Biochemist: The target is an RNA-binding S4 domain-containing protein, or one domain of it: MPIIEFTLAEGSPFIEVNQLLKATGVCDSGGAGKMLVAEGHVSVGGEIETRKTAKIRPGQIVTCGDVRIVVRAS

The starting binder is an antibody Fv: VH: EVQLVESGGGLMRPGGSLKLSCAASGFTFSDHFMSWVRQTPEKRLEWVAYIFVNGRNTYYADTEKGRFTISRDNAKNTLYLQLSSLKIEDTAMYYCVRYKMLFGQWDYWGQGTSVTVSS VL: DIKMTQSPSSMYASLGERVTFTCKASQDISTWLSWFQQRPGKSPKTLIYRASNLADGVPSRFSGSGSGQDYSLTISSLEYEDMGVYFCLQDPDNNVTFGGGTKLELK

Predicted starting complex, target first:
């Protein structure tokens, strides 16, 4: 699976993890993203993340299943 | 029951264009990553492209990059592959494949549609 | 690109034998490997995903193992219906590649 580079919106210091999963097409809704997180399918920096709306900042790497997302500043 | 039915294959000349379709049923199409895989006359399997659930993230094998476009219509439960600038080496059986991203599982393959490119 | 090497290109075995297929990656693929069976005239069918997980409906005589660059598929006791071509696939990165396949024929 590819490494996706996700660029934050201008002026935004972070994106919530569930919204990141939606925005990158890993899932089709923010609610589906929350469920993926709550079920333990998502890691941030190599550690499982269970906080459904955890803030993801530039330089962090999010993984879900076969997908890896690198978050970058705008 | 899960079904993936490819169509749109045919006999083409080099440089031609063709659009393949895959009709999906028996599952929630919009929840699944989808892919095209082809099998050459020599029986080699070659990945062509895959597409995320929202249709905006797409990835292509290097050999087809710039010539092929994968797309999906989630309202119609249909996956597409636009083939352009066809070459003889694009001759293959083209399979529509469902991909379960959470498990790394290529879990259901269609019957395929045949594309032949010859002079 | 990550190359997947399957050898030999064909092998012969008798019913009831233990058969092992091998697949070698050109670099570490961290168990993101699948095994497929293709019978003549049919579409490929998934046997194993993530190196060692048996897909639904696949007989328990099939098993997968391996890590890093080296992976194996084993049939514990060969049955007639197991004849066909076996492919491996890797997908840990932006590059999805198949092995060249190993054809299994009845001795």
């Amino acid at each position: 699976m590819p490494i996706i580079e996700f660029t934050l919106a201008e002026g935004s210091p972070f994106i919530e993890v569930n919204q990141l999963l939606k925005a990158t097409g890993v899932c089709d809704s923010g609610g589906a993203g929350k469920m993926l997180v709550a079920e333990g399918h998502v890691s941030v920096g190599g550690e499982i993340e269970t906080r459904k709306t955890a803030k993801i900042r530039p330089g962090q790497i999010v993984t879900c299943g076969d997908v890896r997302i690198v978050v970058r500043a705008s | 029951e899960v079904q993936l039915v490819e169509s749109g294959g045919g006999l083409m000349r080099p440089g031609g264009s063709l659009k393949l379709s895959c009709a999906a049923s028996g599952f929630t199409f919009s929840d699944h990553f989808m892919s095209w895989v082809r099998q050459t006359p020599e029986k080699r399997l070659e990945w062509v492209a895959y597409i995320f659930v929202n249709g905006r993230n797409t990835y292509y094998a290097d050999t087809e990059k710039g010539r092929f476009t994968i797309s999906r219509d989630n309202a119609k439960n249909t996956l597409y592959l636009q083939l352009s600038s066809l070459k003889i080496e694009d001759t293959a059986m083209y399979y529509c494949v469902r991909y379960k991203m959470l498990f790394g599982q290529w879990d259901y393959w269609g019957q395929g549609t045949s594309v032949t490119v010859s002079s | 690109d990550i190359k997947m090497t399957q050898s030999p290109s064909s092998m012969y075995a008798s019913l009831g034998e233990r058969v092992t297929f091998t697949c070698k990656a050109s670099q570490d693929i961290s168990t993101w490997l699948s095994w497929f069976q293709q019978r003549p005239g049919k579409s490929p069918k998934t046997l194993i995903y993530r190196a060692s997980n048996l897909a639904d409906g696949v007989p328990s005589r099939f098993s997968g193992s391996g890590s890093g660059q080296d992976y194996s598929l084993t049939i514990s006791s060969l049955e007639y219906e197991d004849m066909g071509v076996y492919f491996c696939l890797q997908d840990p990165d932006n590059n999805v590649t198949f092995g060249g396949g190993t054809k299994l024929e009845l001795k």

Where does it sit?

Structural biologist: All structures and binding effects here are computed predictions, and none is measured. Numbering is sequential along each chain; H: and L: mark the antibody's heavy and light chains, and unprefixed residues are the target's.

The site includes the target's N-terminus, Met1 to Ile4, a helix end and loop from Lys22 to Asp28, and a loop with flanking strand residues from Cys64 to Val67. Leu36 and His41 lie alongside. CDR-H2 lies against Pro2 and the Gly25 loop, CDR-H3 meets the Asp66 loop, and CDR-L3 reaches the N-terminus.

Biochemist: What does H:N57T do?

Structural biologist: H:Asn57, in CDR-H2, hydrogen-bonds to the backbone of Thr24. With the substitution, the modelled interaction gets weaker. The variant has no reliable docking arrangement, so its contacts are unknown. Threonine is shorter and branches near the backbone, which may suit this spot poorly.

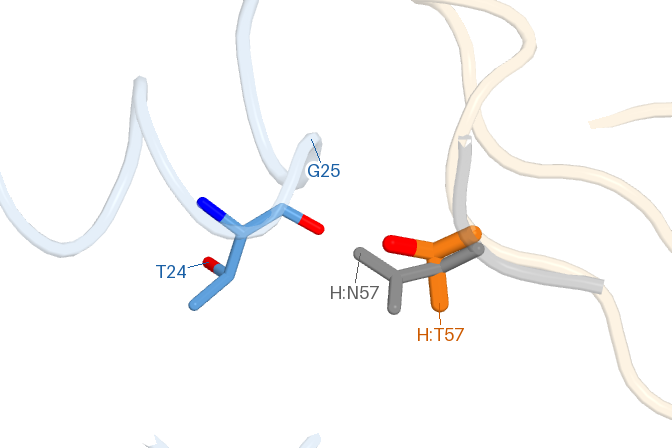
H:N57T overlaid on the earlier design's pose near Thr24 and Gly25, with the old side chain gray, the new one orange and target residues blue. Each close-up shows one of several predicted models, with close polar atoms joined by dashes; some don't hold up in repeat predictions, and the text doesn't count them.

Biochemist: And H:F33Y?

Structural biologist: H:Phe33, in CDR-H1, rests against Val26 and Val67. The modelled interaction weakens, and the variant cannot be placed with confidence. Tyrosine adds only a hydroxyl, but the valine side chains offer it no hydrogen-bond partner, so burying it is probably costly.

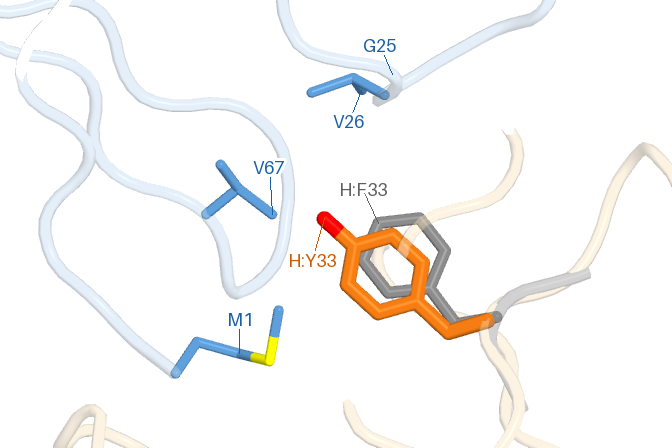
H:F33Y overlaid on the earlier design's pose, with Met1, Gly25, Val26 and Val67.

Biochemist: What about H:F52L?

Structural biologist: H:Phe52, in CDR-H2, touches Pro2, Ile4, Gly25 and Val67. Here the modelled interaction gets stronger, and this variant becomes the running best. Leucine keeps Ile4 and Gly25. Meanwhile H:Phe33 picks up Pro2, H:Val53 reaches Asp28, and L:Asn94 settles against Ile3. L:Trp32 leaves Gly65, and H:Asn57 gives up its bond to Thr24, which is therefore apparently dispensable. A smaller hydrophobic side chain may let the neighbours fit better.

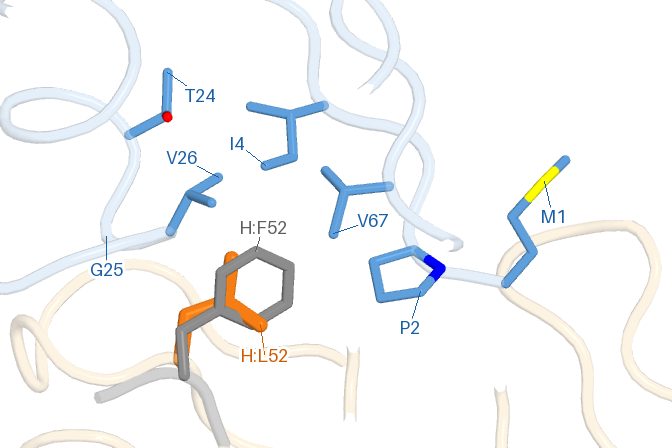
H:F52L among target residues including Pro2, Ile4, Gly25 and Val67.

Biochemist: How does H:V53P fare on that background?

Structural biologist: H:Val53 forms a main-chain hydrogen bond with Gly25 and lies against Gly25, Cys27 and Asp28. The modelled interaction becomes much weaker, with no dependable placement on the target. Proline lacks a backbone NH and restricts the loop's shape, and either feature could disrupt the pairing with Gly25.

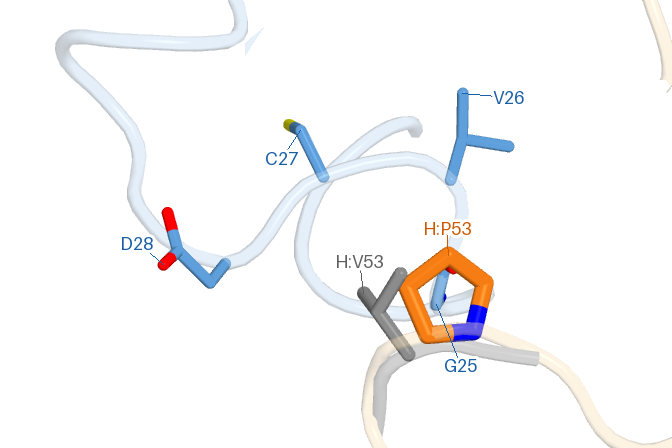
H:V53P overlaid on the earlier design's pose beside Gly25, Val26, Cys27 and Asp28.

Biochemist: What happens with L:D91H?

Structural biologist: L:Asp91, in CDR-L3, hydrogen-bonds to the backbone of Met1, partly through its own main chain. In the starting design it also sits near the like-charged Asp66. The modelled interaction gets much stronger, making H:F52L/L:D91H the running best.

Histidine keeps the main-chain bond to Met1, L:Asn94 gains one too, and H:Tyr59 meets Pro2. Some packing goes: H:Phe33 with Pro2, H:Leu52 with Ile4, and H:Met101 with Val67. Removing a negative charge near Asp66 is a plausible reason for the gain, and the extra backbone pairing may help.

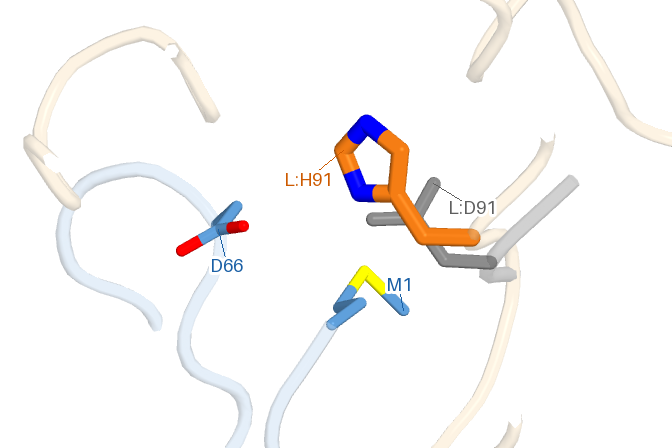
L:D91H with Met1 and Asp66.

Biochemist: What comes of H:L52R?

Structural biologist: In the running best, H:Leu52 contacts Pro2 and Gly25. Arginine makes the modelled interaction far weaker. It hydrogen-bonds to the Thr24 backbone and touches Gly25 and Val67, but it leaves Pro2, as do H:Tyr50 and H:Tyr59. H:Asn54 also loses a bond to the Ala23 backbone. New contacts elsewhere, including L:Asn94 with Pro2, do not compensate. A long, charged side chain seems ill suited to this largely nonpolar patch.

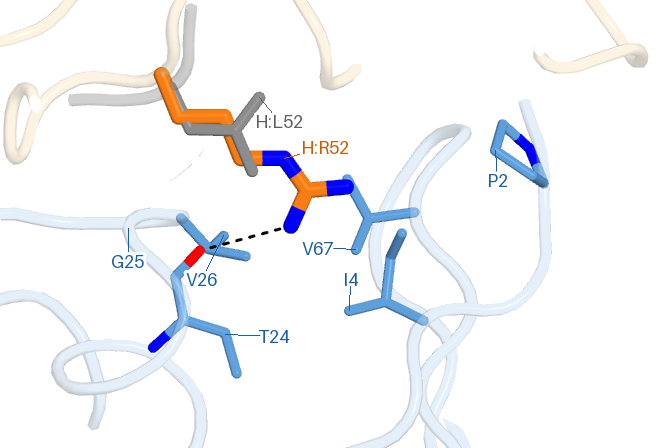
H:L52R among target residues including Pro2, Thr24, Gly25 and Val67.

Biochemist: And H:G104K?

Structural biologist: H:Gly104, in CDR-H3, only grazes Asp66. The modelled interaction turns much weaker, and the variant's position on the target is uncertain. A lysine near an aspartate looks attractive on charge alone, but there may be no room for it, or the loop may need glycine's flexibility.

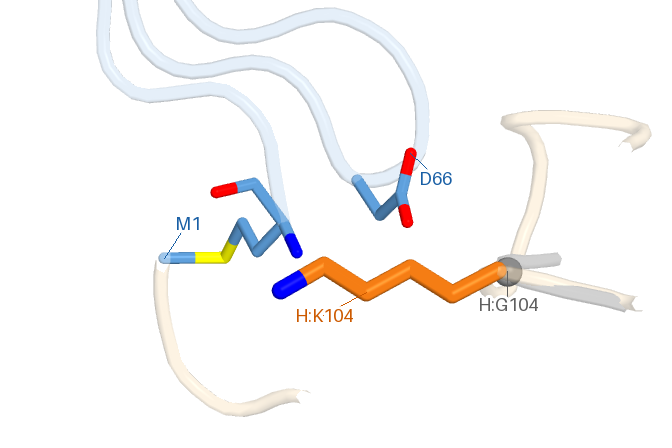
H:G104K overlaid on the earlier design's pose near Met1 and Asp66.

Biochemist: What does H:M101T do?

Structural biologist: H:Met101, in CDR-H3, nestles against Val26 and Cys64 and shares a main-chain hydrogen bond with Asp66. The result is a much weaker modelled interaction. Threonine retains that bond but touches neither Val26 nor Cys64, and H:Phe33 regaining Pro2 does not make up for it. Threonine is probably too short and polar for this hydrophobic spot.

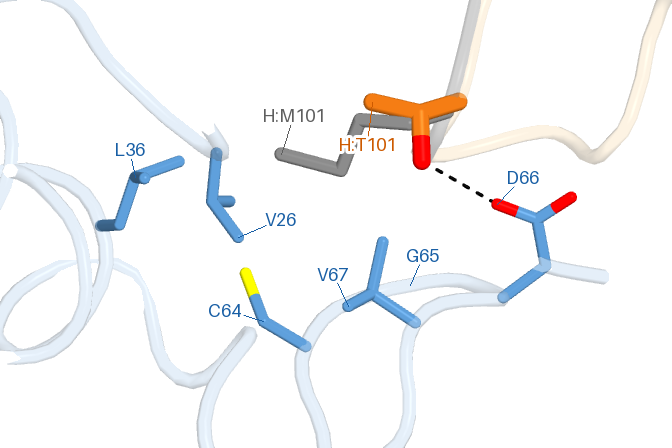
H:M101T with target residues including Val26, Cys64 and Asp66.

Biochemist: And H:M101F, at the same position?

Structural biologist: This replaces the same methionine, with its Val26, Cys64 and Asp66 contacts. The modelled interaction is about unchanged, so the running best stays. Phenylalanine preserves those contacts and adds Leu36 and Val67, while H:Ser30 loses a hydrogen bond to Asp28. The position appears to need a sizeable hydrophobic group, though touching more of the target brings no net gain.

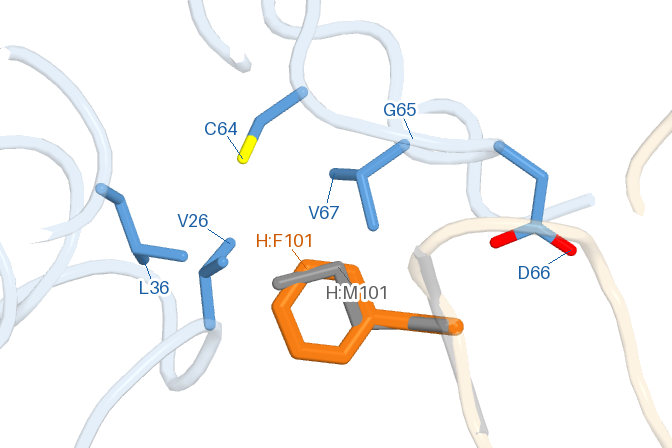
H:M101F with target residues including Val26, Leu36, Cys64 and Val67.

Biochemist: How about H:L102P?

Structural biologist: H:Leu102, also in CDR-H3, leans on His41. The modelled interaction weakens greatly. Proline still touches His41, and H:Met101 and L:Trp32 regain Val67 and Gly65, respectively. However, H:Tyr99 stops packing against Asp66, H:Leu52 leaves Pro2, and H:Asn57 leaves Thr24. Such scattered changes suggest that proline alters the loop and shifts how the antibody sits.

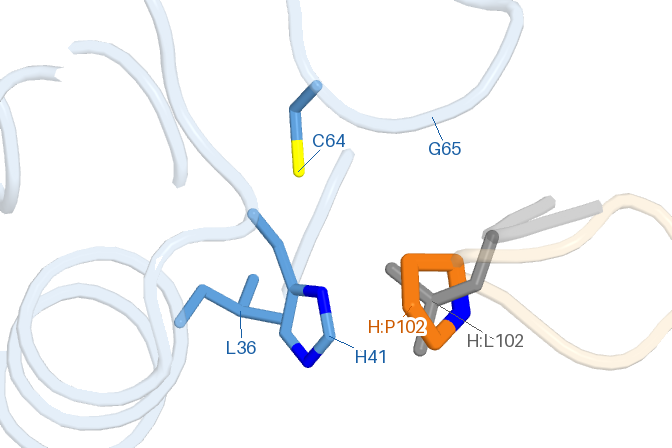
H:L102P beside Leu36, His41, Cys64 and Gly65.

Biochemist: What is the effect of L:P92Y?

Structural biologist: L:Pro92, in CDR-L3, just brushes Met1. The modelled interaction holds roughly level, and the running best is retained. Tyrosine only skims Met1 and Ile3. Elsewhere, H:Tyr50 bonds to the Met1 backbone, L:His91 bonds to Asp66, and H:Phe33 meets Pro2, while the bonds from H:Ser30 to Asp28 and L:Asn94 to Met1 disappear. This side chain probably lies too far out to matter much.

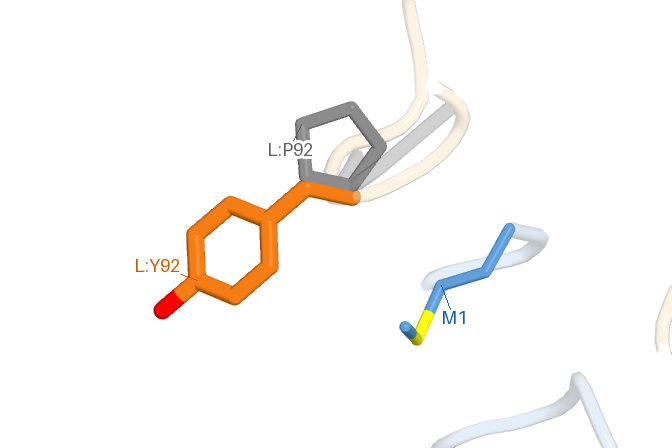
L:P92Y near Met1.

Biochemist: And H:Y99V?

Structural biologist: H:Tyr99, in CDR-H3, both hydrogen-bonds to Asp66 and packs against it. With valine, the modelled interaction is far weaker. The new residue makes no lasting contact with the target, and H:Phe33, H:Val53 and H:Asn57 lose their packing with Val26, Asp28 and Thr24, respectively. Tyrosine's reach and hydroxyl likely anchor the acidic loop, and valine offers neither.

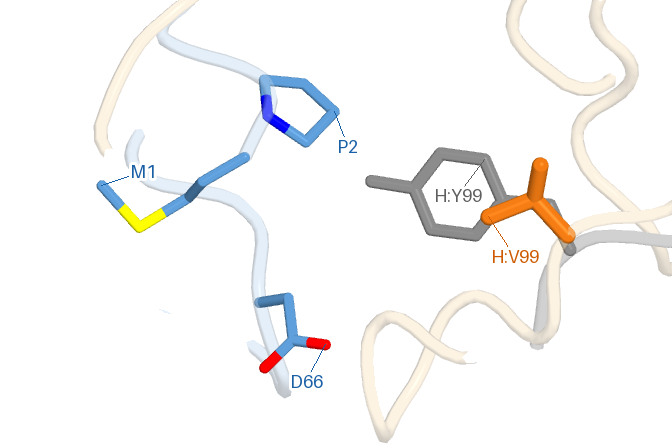
H:Y99V with Met1, Pro2 and Asp66.

Biochemist: What happens with H:L52G?

Structural biologist: H:Leu52 again starts out against Pro2 and Gly25. The modelled interaction gets much weaker, and no trustworthy complex emerges. Glycine presumably leaves a gap and loosens the loop. Taken with phenylalanine and arginine, this points to a preference for a medium-sized nonpolar side chain.

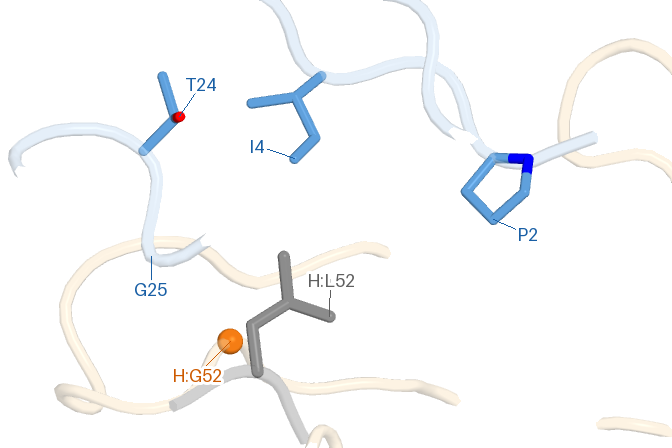
H:L52G with Pro2, Ile4, Thr24 and Gly25.

Biochemist: What about L:P92R?

Structural biologist: The proline has only its glancing contact with Met1. There is little change in the modelled interaction, and the running best stands. Arginine, like tyrosine, hardly reaches Met1 and Ile3, and the same new contacts appear for H:Phe33, H:Tyr50 and L:His91. That such different side chains fare alike suggests a tolerant position at the rim.

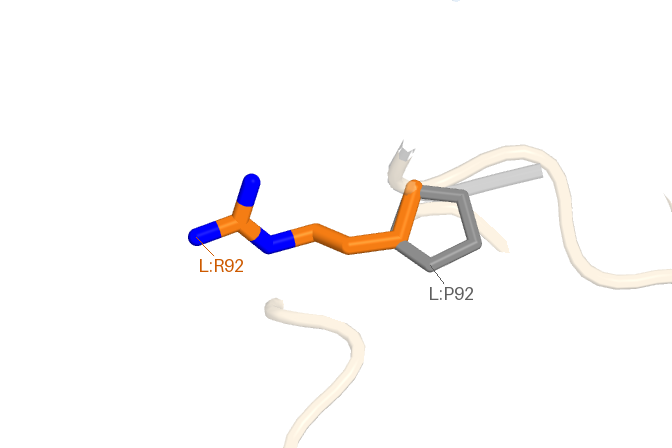
L:P92R, with no target residue near enough to be drawn.

Biochemist: How does H:V53P fare with L:His91 present?

Structural biologist: H:Val53 still has its main-chain bond with Gly25 and its packing against Gly25, Cys27 and Asp28. Once more the modelled interaction is much weaker, and the docking is unreliable. The light-chain substitution does not rescue proline here, consistent with a local need for backbone pairing or loop shape.

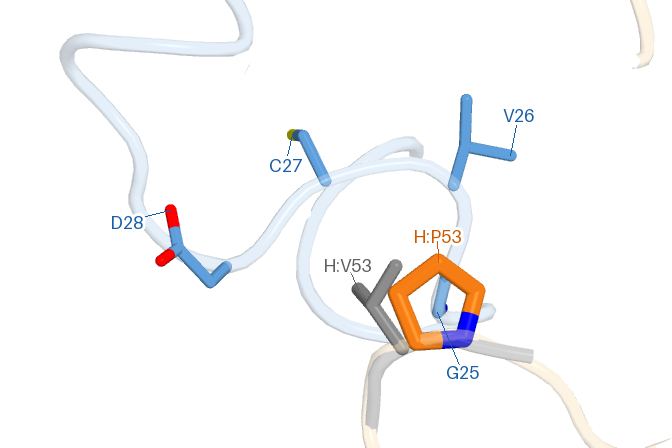
H:V53P overlaid on the earlier design's pose, with Gly25, Val26, Cys27 and Asp28.

Biochemist: And H:N54Q?

Structural biologist: H:Asn54, in CDR-H2, hydrogen-bonds to the Ala23 backbone and rests on Gly25. Lengthening it makes the modelled interaction weaker. Glutamine loses the bond and has only marginal contact with Lys22, Gly25, Cys27 and Asp28. H:Ser30 also lets go of Asp28, and H:Asn57 of Thr24. The extra methylene probably carries the amide past its partner at the helix end.

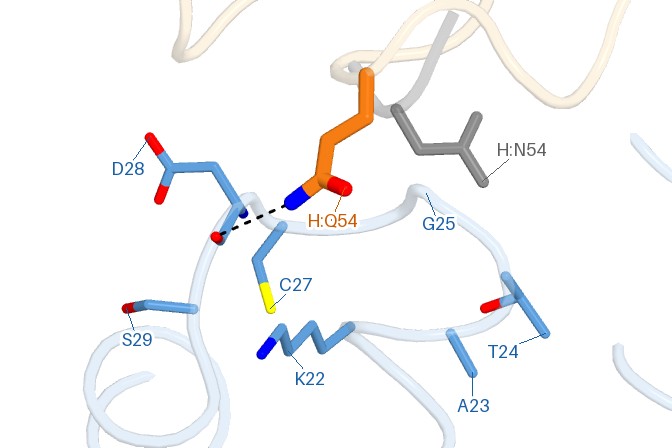
H:N54Q among target residues including Lys22, Ala23, Gly25 and Asp28.

Biochemist: Which design comes out best overall?

Structural biologist: It is H:F52L/L:D91H, whose modelled interaction is far stronger than the starting design's and whose interface is confidently predicted. Its sequence is: VH: EVQLVESGGGLMRPGGSLKLSCAASGFTFSDHFMSWVRQTPEKRLEWVAYILVNGRNTYYADTEKGRFTISRDNAKNTLYLQLSSLKIEDTAMYYCVRYKMLFGQWDYWGQGTSVTVSS VL: DIKMTQSPSSMYASLGERVTFTCKASQDISTWLSWFQQRPGKSPKTLIYRASNLADGVPSRFSGSGSGQDYSLTISSLEYEDMGVYFCLQHPDNNVTFGGGTKLELK

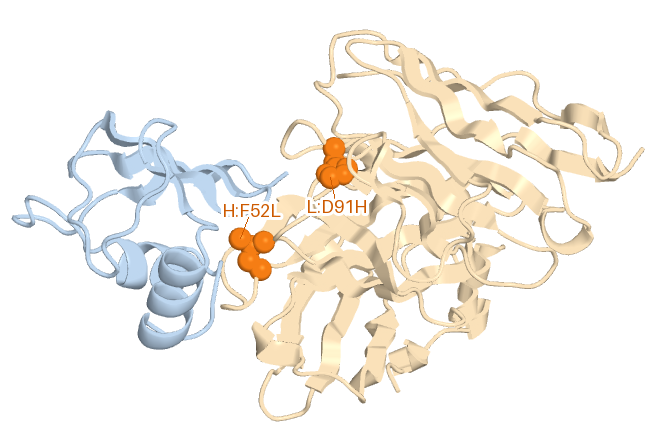
The whole final complex, with the target pale blue, the binder pale orange and the side chains that differ from the start as orange spheres.

Biochemist: So what does this target want from a binder?

Structural biologist: The predictions favor nonpolar packing framed by hydrogen bonds to the target's backbone. That means a medium-sized aliphatic residue at H:52 against Pro2 and Gly25, phenylalanine rather than tyrosine at H:33 against Val26 and Val67, and a large hydrophobic residue, methionine or phenylalanine, at H:101 against Val26 and Cys64.

Around these, they favor H:Val53 pairing with Gly25, H:Asn54 reaching Ala23, and CDR-L3 pairing with the Met1 backbone. Near Asp66, they favor tyrosine at H:99 and histidine over aspartate at L:91. Position L:92 appears tolerant.

The things to avoid are proline at H:53 or H:102, arginine or glycine at H:52, lysine at H:104, short side chains at H:99 or H:101, and swapping H:Asn54 for glutamine or H:Asn57 for threonine.